The target is a prevent-host-death family protein from Phascolarctobacterium, possibly a single domain of it: MIIRPATIMRNDYNLISEYAHQSGEIVYLTKYGKGDLVVMSIKTFEQREEKFKFYHTVMQADLDRQKSAEELFDGDDAIARLKAKFID

The starting binder is a nanobody, numbered sequentially along its chain: EVQLVESGGGTVQPGGSLRLSCEVSGTTSEIYIMGWDRQAPGKQRELVATILFPGYTIYADSVKGRFAISRDKDKNTVYLEMNNLKPEDTAVYYCDVRTADDYYDESYRSWGQGTQVTVSS

Modelled complex:
């Protein structure tokens, strides 16, 4: 994690931009000792968005699987599942 | 006030080596970039090497594999090891330092007076 005063962007934008692009890392900017902004490449941002979309897809597939299991395992199927757990 | 003291310049033959050093003093602000620029006669000043962050170093393409920049972990001192020197490396070399004062939202860039490196046949 890289933390720098926000004022560096005034004089060193090109160096910070090159770092963000080449490393894929996030630069955290501070003012008066407090978090202000983050700087990242567009590529890094898009990769983070794609990771979010992946997690959303996985969570949605799990919910769909759970709903299908509920439809298959109504009241009678709940008893069958208890019997299977008991055999273990 | 930031003060920069460069040393290590001189005249060498092609293929020779030099080690530049720059000691930075007179500041309580954070020094977040330390490096070296150079300016040959009739040319624009160019970045040679810089340490942007711990473990992240930038070199001009023309010096990659020949120059190595390092920083003394205990000091505000930066070094430039220059190997396999070429006539094209002849220039005034400047220590190039960036400081910032987060409290006043200010940043500064400072150069030293420069040290001459001459590579002559």
């Amino acid at each position: 994690m890289i933390i720098r005063p926000a004022t560096i962007m005034r004089n060193d934008y090109n160096l910070i931009s090159e770092y963000a692009h080449q490393s894929g890392e996030i630069v955290y900017l501070t003012k008066y000792g407090k978090g202000d902004l983050v700087v990242m490449s567009i590529k890094t941002f898009e990769q983070r968005e794609e990771k979010f979309k992946f997690y959303h897809t996985v969570m949605q597939a799990d919910l769909d699987r759970q709903k299908s299991a509920e439809e298959l395992f109504d009241g009678d199927d709940a008893i069958a599942r208890l019997k299977a757990k008991f055999i273990d | 006030e930031v003060q920069l003291v460069e040393s290590g310049g001189g005249t060498v033959q092609p293929g020779g080596s030099l080690r530049l050093s720059c000691e930075v003093s007179g500041t309580t602000s954070e020094i977040y970039i330390m490096g070296w620029d150079r300016q040959a006669p009739g040319k624009q000043r160019e970045l040679v090497a810089t340490i942007l962050f711990p473990g992240y170093t930038i070199y001009a393409d023309s010096v990659k594999g020949r120059f190595a920049i390092s920083r003394d972990k205990d000091k505000n001192t930066v070094y430039l090891e220059m190997n396999n020197l070429k006539p094209e490396d002849t220039a005034v070399y400047y220590c190039d330092v960036r400081t910032a004062d987060d409290y006043y939202d200010e940043s500064y860039r400072s150069w030293g007076q420069g040290t001459q490196v001459t590579v002559s046949s």

All structures and binding effects here are computed predictions, not measurements.

Trial 1. Imagine a binder that differs from the starting design, our reference, only by R98E in CDR3. How would its affinity compare?

Result: Predicted affinity is comparable. The substitution reverses a charge, but neither version settles into a reliable position on the target, so there are no dependable contacts to compare. The reference stays until a variant beats it.

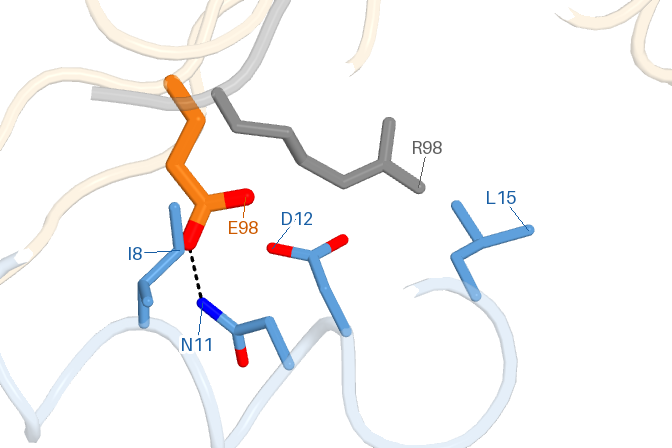
R98E near target I8, N11, D12 and L15, with the old side chain gray, the new one orange and target residues blue. In every panel, a dashed line is a polar contact in that particular model; the description keeps to bonds found in a majority of the models.

Trial 2. Does combining E30S in CDR1 with R98E and E106D in CDR3 improve or worsen binding?

Result: Neither; the prediction is neutral. Removing one acid, adding another and shortening a third leaves the binder's placement uncertain.

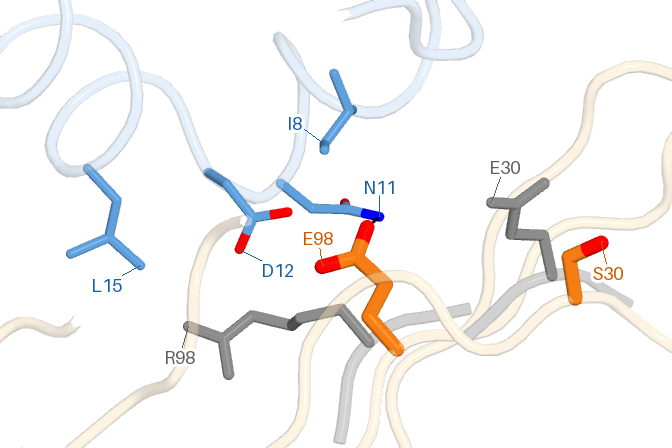
R98E and E30S, with target I8, N11, D12 and L15.

Trial 3. Do I33Y in CDR1, Y56L in CDR2 and D102I in CDR3 weaken or strengthen the binder's grip?

Result: The predicted grip is essentially unchanged. Trading aromatic and aliphatic side chains and making an acidic position hydrophobic yields no convincing complex.

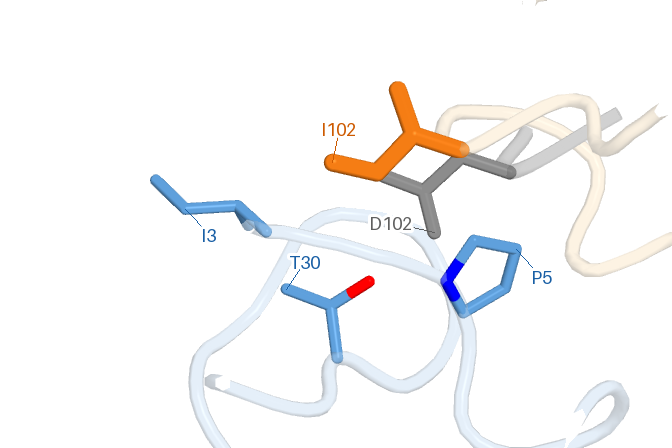
D102I with target I3, P5 and T30, the old binder laid onto the new pose.

Trial 4. Does a variant with Y32R in CDR1, F53Y in CDR2 and Y103V in CDR3 outperform the reference?

Result: No; it is predicted to underperform. Two aromatic rings go and a third gains a hydroxyl, but with neither binder reliably placed, contacts cannot explain the decline.

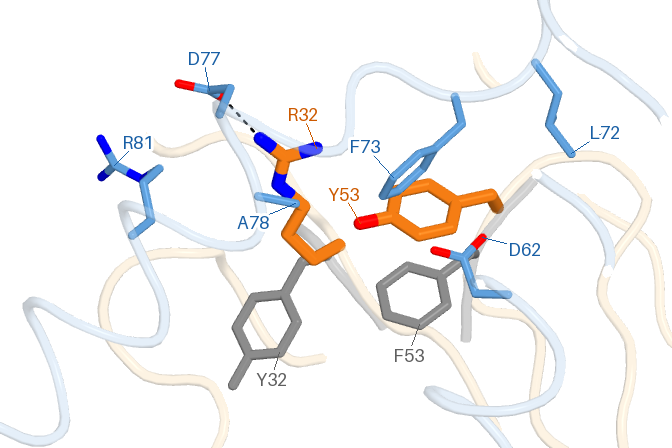
F53Y and Y32R with target D62, L72, F73, D77, A78 and R81, the old binder laid onto the new pose.

Trial 5. Imagine changing only L52M in CDR2. How would affinity compare?

Result: Predicted affinity is roughly unchanged. Methionine is hydrophobic like leucine but more flexible, and the binding mode remains unresolved.

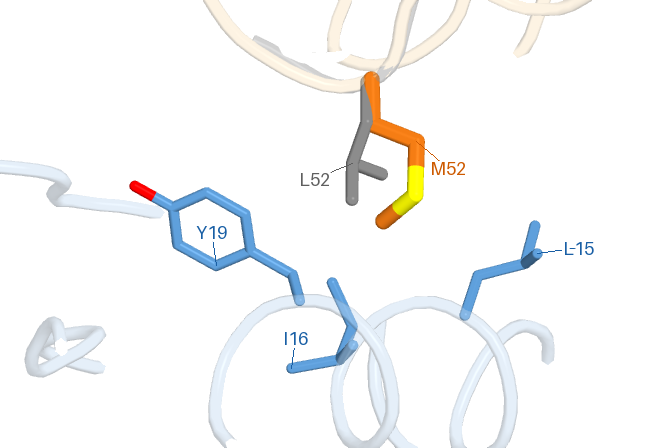
L52M with target L15, I16 and Y19.

Trial 6. Do F53W and Y56V in CDR2, with D102V in CDR3, improve or worsen binding?

Result: The modelled effect is neutral. A larger ring and two small hydrophobic side chains establish no trustworthy interface.

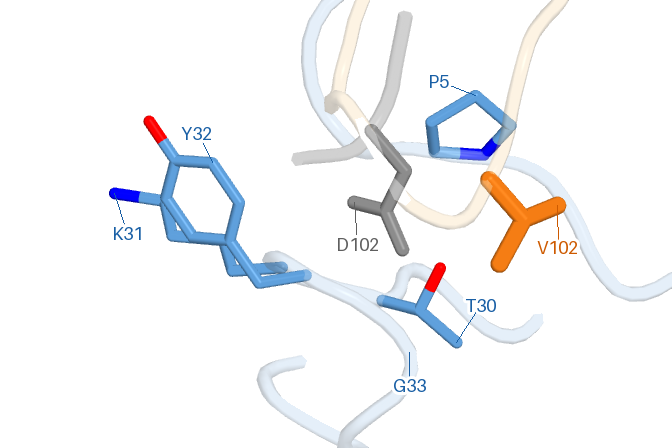
D102V with target P5, T30, K31, Y32 and G33.

Trial 7. Do L52I in CDR2, with D105Y and S107T in CDR3, weaken or strengthen the grip?

Result: Neither, by prediction. Two conservative substitutions and a ring in place of an acid still leave it unclear where the binder sits.

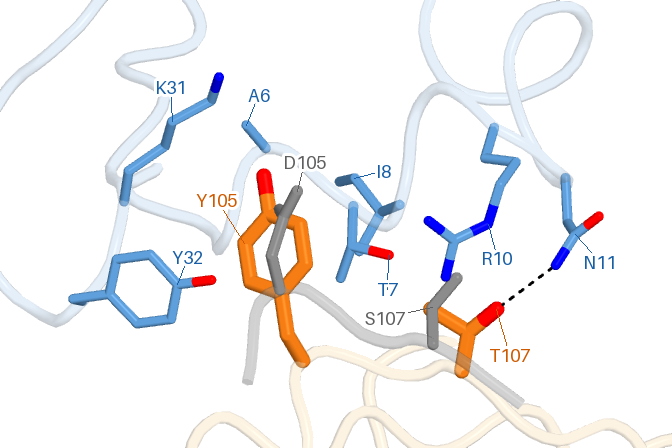
D105Y and S107T with target A6, T7, I8, R10, N11, K31 and Y32.

Trial 8. Does the variant with L52M and F53Y in CDR2 and E106I in CDR3 outperform the reference?

Result: No; its predicted binding is weaker. L52M alone is neutral, which casts suspicion on the other two. F53Y also appears in trial 4, but it is never tested alone, and there is no credible complex to inspect.

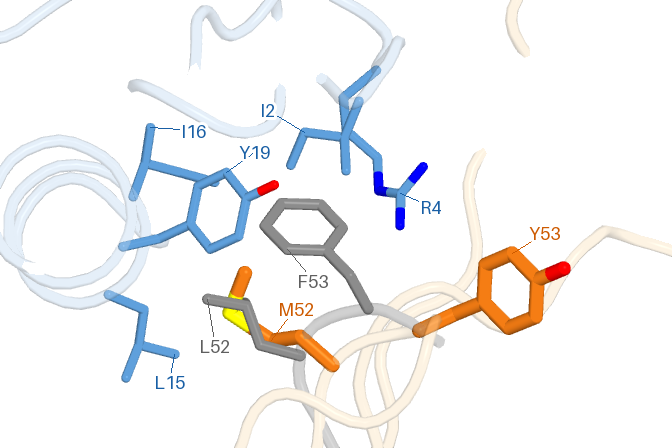
L52M and F53Y with target I2, R4, L15, I16 and Y19.

Trial 9. Suppose the only difference is D102E in CDR3. How would affinity compare?

Result: Computed affinity is comparable. The acid keeps its charge and grows by one carbon, while placement stays uncertain.

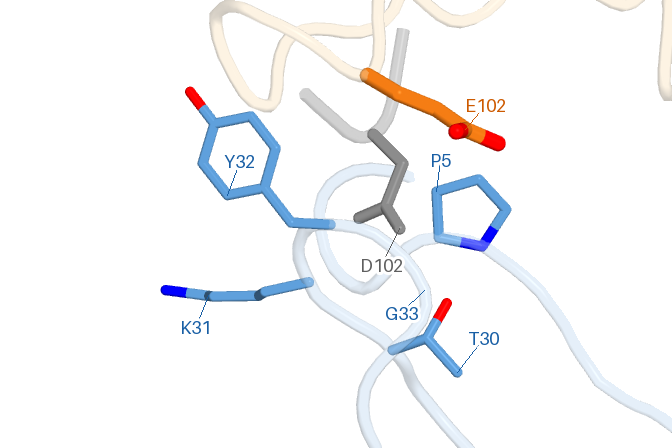
D102E with target P5, T30, K31, Y32 and G33.

Trial 10. Do Y103E, Y104R and S107Y, all in CDR3, improve or worsen binding?

Result: They greatly improve predicted binding, and this variant becomes the reference. The binder now has a defined position. Its Y107 lies against target T7, I8, N11 and D12 and hydrogen-bonds to D12, whereas its E103 and R104 only graze target Y32.

Tyrosine plausibly suits this mixed surface because its ring can cover nonpolar atoms while its hydroxyl can pair with an acid. The substitutions arrive together, however, so the gain belongs to the set.

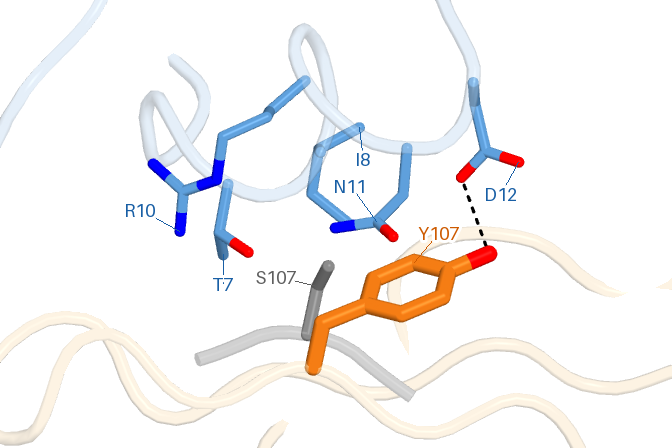
S107Y with target T7, I8, R10, N11 and D12.

Trial 11. Does R104K in CDR3 weaken or strengthen the grip?

Result: The predicted grip is essentially unchanged. Lysine keeps the positive charge and, like arginine, only brushes target Y32, so arginine's guanidinium group seems dispensable. R104 stays.

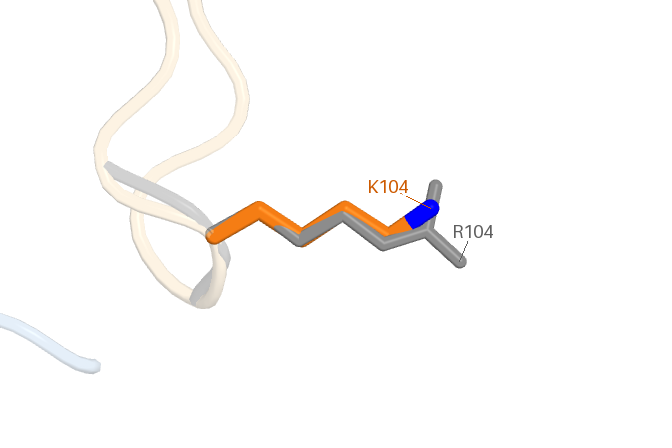
R104K, with no target residue close enough to draw.

Trial 12. Does the Y107K variant, altered in CDR3, outperform the reference?

Result: No; it is predicted to bind far more weakly. Lysine keeps none of tyrosine's contacts with target T7, I8, N11 and D12. Binder Y32 and A100 also lose target I8, and binder I33 loses target D12. New contacts, from binder Y108 to target N11 and D12 and from binder A100 to target P5, do not compensate.

A positive charge might seem a good match for target D12, but this single substitution suggests that the site needs tyrosine's broad, rigid shape and hydrogen bond.

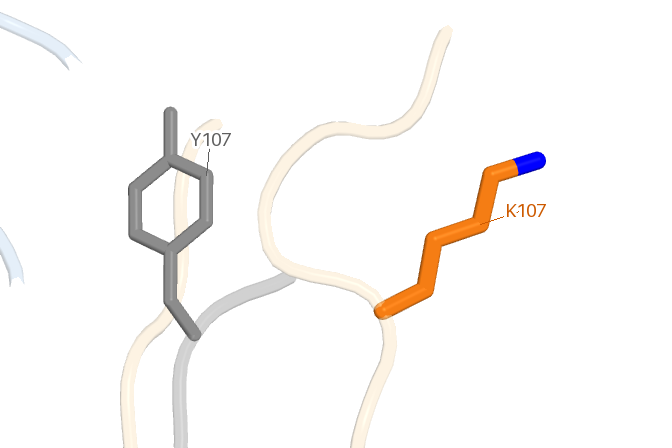
Y107K, the old binder laid onto the new pose, with no target residue close enough to draw.

Trial 13. Imagine adding L52F in CDR2 with E103A and D105E in CDR3. How would affinity compare?

Result: Predicted affinity is far lower, and the binder loses its defined position. In the reference, binder L52 rests on target L15 and Y19, while binder D105 forms a salt bridge with target R10 and lies against target Y32. Phenylalanine may crowd the first site, and the longer glutamate may misalign the salt bridge. Binder E103 makes little contact, but E103A cannot be cleared either.

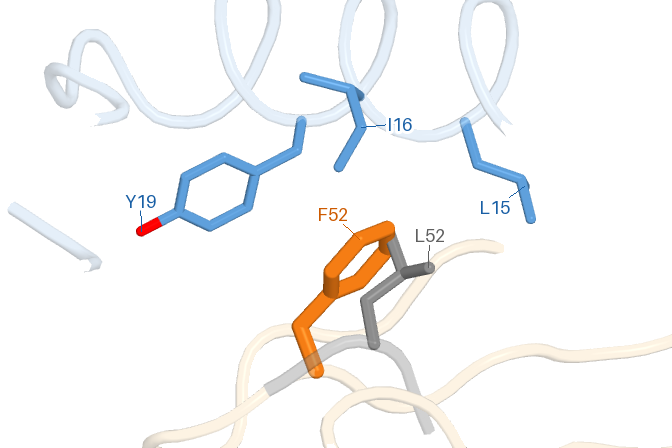
L52F with target L15, I16 and Y19.

Trial 14. Does E106H in CDR3 improve or worsen binding?

Result: It worsens predicted binding. Both side chains merely skim target T7, so direct contact does not explain the loss. Elsewhere, binder Y32, I33 and A100 lose their packing on target P5, D12 and I8, respectively. Binder Y32 gains a hydrogen bond to target D12, and binder F53 and A100 pick up target V27 and P5. The substitution may act by shifting how the loops sit.

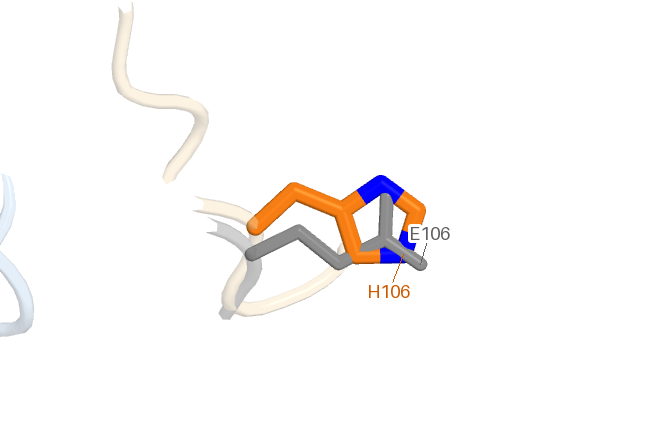
E106H, with no target residue close enough to draw.

Trial 15. Do Y32R in CDR1, F53R in CDR2 and Y107I in CDR3 weaken or strengthen the grip?

Result: They sharply weaken the predicted grip, leaving no reliable complex. Three contacting rings disappear: binder Y32 from target R4, P5 and I8; binder F53 from target I2, R4, I16 and Y19; and binder Y107 from the patch around target D12. Arginines probably suit these largely nonpolar surfaces poorly, especially beside target R4, and isoleucine cannot supply tyrosine's hydrogen bond. Their separate costs are unknown.

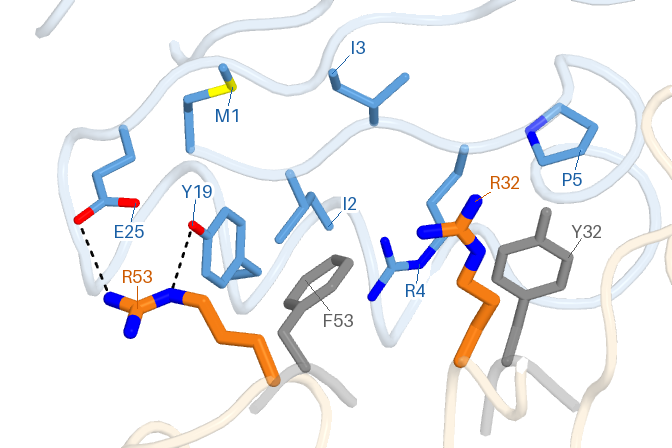
F53R and Y32R with target M1, I2, I3, R4, P5, Y19 and E25.

Trial 16. Does the E106M variant, altered in CDR3, outperform the reference?

Result: No; it underperforms in the prediction. Methionine also makes only glancing contact with target T7. Binder Y32, I33 and A100 lose the same packing as with histidine, and Y32 and A100 make the same gains. Two unlike replacements with similar effects suggest that the acid helps indirectly, perhaps through its charge or the shape of CDR3.

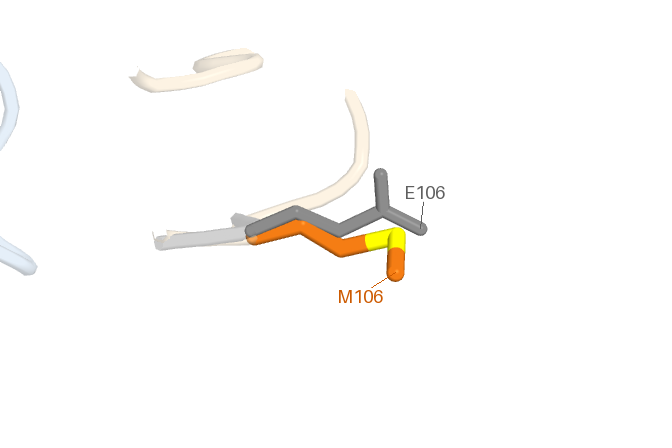
E106M, with no target residue close enough to draw.

Trial 17. Imagine a version that differs only by G55S in CDR2. How would its affinity compare?

Result: Predicted affinity is higher, and this variant becomes the reference. Neither glycine nor serine touches the target consistently. However, binder I33 and T50 now pack against target L15, and binder F53 trades its packing on target I2, R4 and Y19 for a backbone hydrogen bond to R4. Serine allows less backbone freedom than glycine and may settle CDR2 into a better-fitting shape.

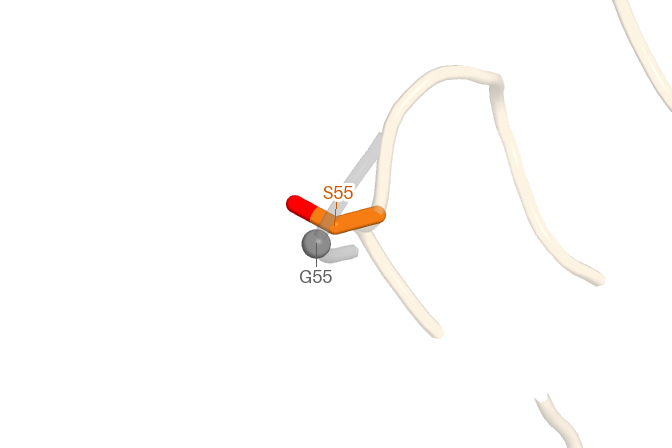
G55S, with no target residue close enough to draw.

Trial 18. Do Y56W in CDR2, with A100M and D105P in CDR3, improve or worsen binding?

Result: They make predicted binding much worse, and placement becomes uncertain. In the reference, binder Y56 covers target Y19 and S23, and binder A100 fits against target P5 and I8. Larger side chains may overfill either site. Proline at binder position 105 cannot form the salt bridge to target R10 and constrains the backbone. Any of the three could be responsible.

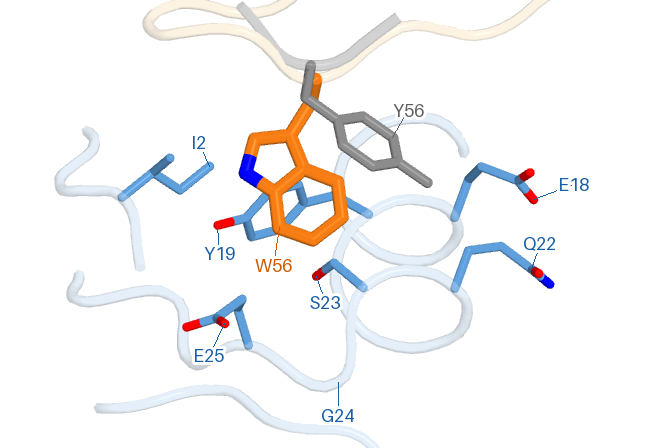
Y56W with target I2, E18, Y19, Q22, S23, G24 and E25, the variant laid onto the earlier design's pose.

Trial 19. Do F53Q in CDR2, with D102F and Y107V in CDR3, weaken or strengthen the grip?

Result: The predicted grip is much weaker, with no dependable binding mode. In the reference, binder D102 packs against target P5, T30 and K31 and hydrogen-bonds to T30 and the backbone of target Y32 and G33. Phenylalanine's side chain cannot make such bonds, and valine lacks the ring and hydroxyl of binder Y107. Glutamine could in principle keep F53's backbone bond to target R4, though the effects cannot be separated.

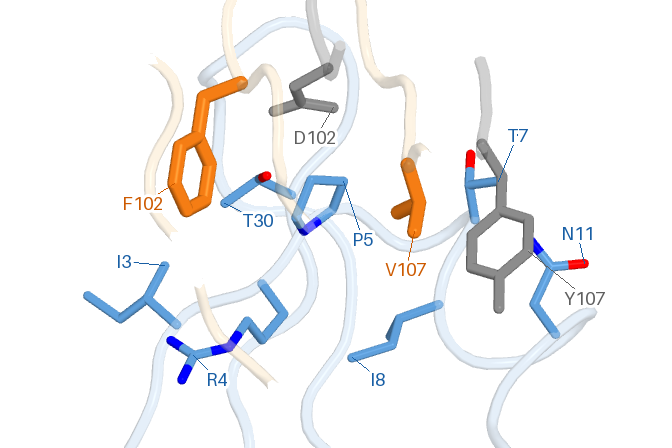
D102F and Y107V with target I3, R4, P5, T7, I8, N11 and T30.

The best design comes from trial 17 and carries G55S, Y103E, Y104R and S107Y. It is predicted to bind far better than the start, with moderate confidence in its interface: EVQLVESGGGTVQPGGSLRLSCEVSGTTSEIYIMGWDRQAPGKQRELVATILFPSYTIYADSVKGRFAISRDKDKNTVYLEMNNLKPEDTAVYYCDVRTADDERDEYYRSWGQGTQVTVSS

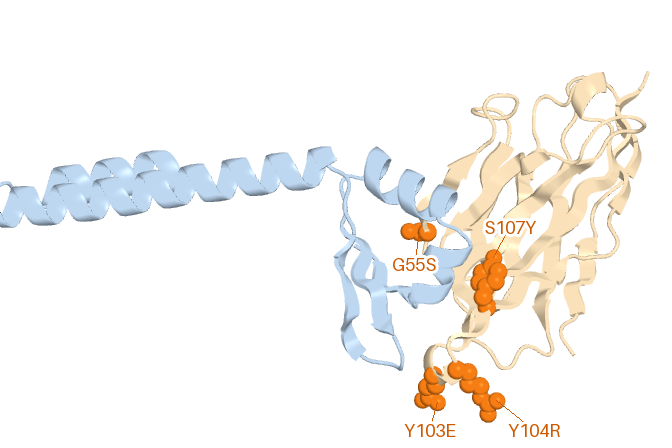
The final complex, with the target pale blue, the binder pale orange and side chains that differ from the start as orange spheres.

The predictions favor a binder whose CDR3 combines an aromatic anchor with well-placed charges. Tyrosine at binder position 107, against target T7, I8, N11 and D12, has the clearest support. The modelled interface also uses binder D102 to hydrogen-bond with target T30, Y32 and G33, binder D105 to pair with target R10, and binder R98 to pair with target D12. Neutral substitutions at these positions before the binder had a defined placement do not show that they are free to vary.

Around this core, the predictions favor close nonpolar packing: binder Y32 and a small A100 on target P5 and I8, binder I33, T50, L52 and I58 around target L15, and binder Y56 on target Y19. Away from firm contact, they favor serine at binder position 55 and glutamate at 106, while 104 accepts arginine or lysine.

They disfavor lysine at 107 and histidine or methionine at 106. On the weaker evidence of combined substitutions, they also argue against replacing the rings at 32, 53 and 107, enlarging 52, 56 or 100, and altering the aspartates at 102 and 105.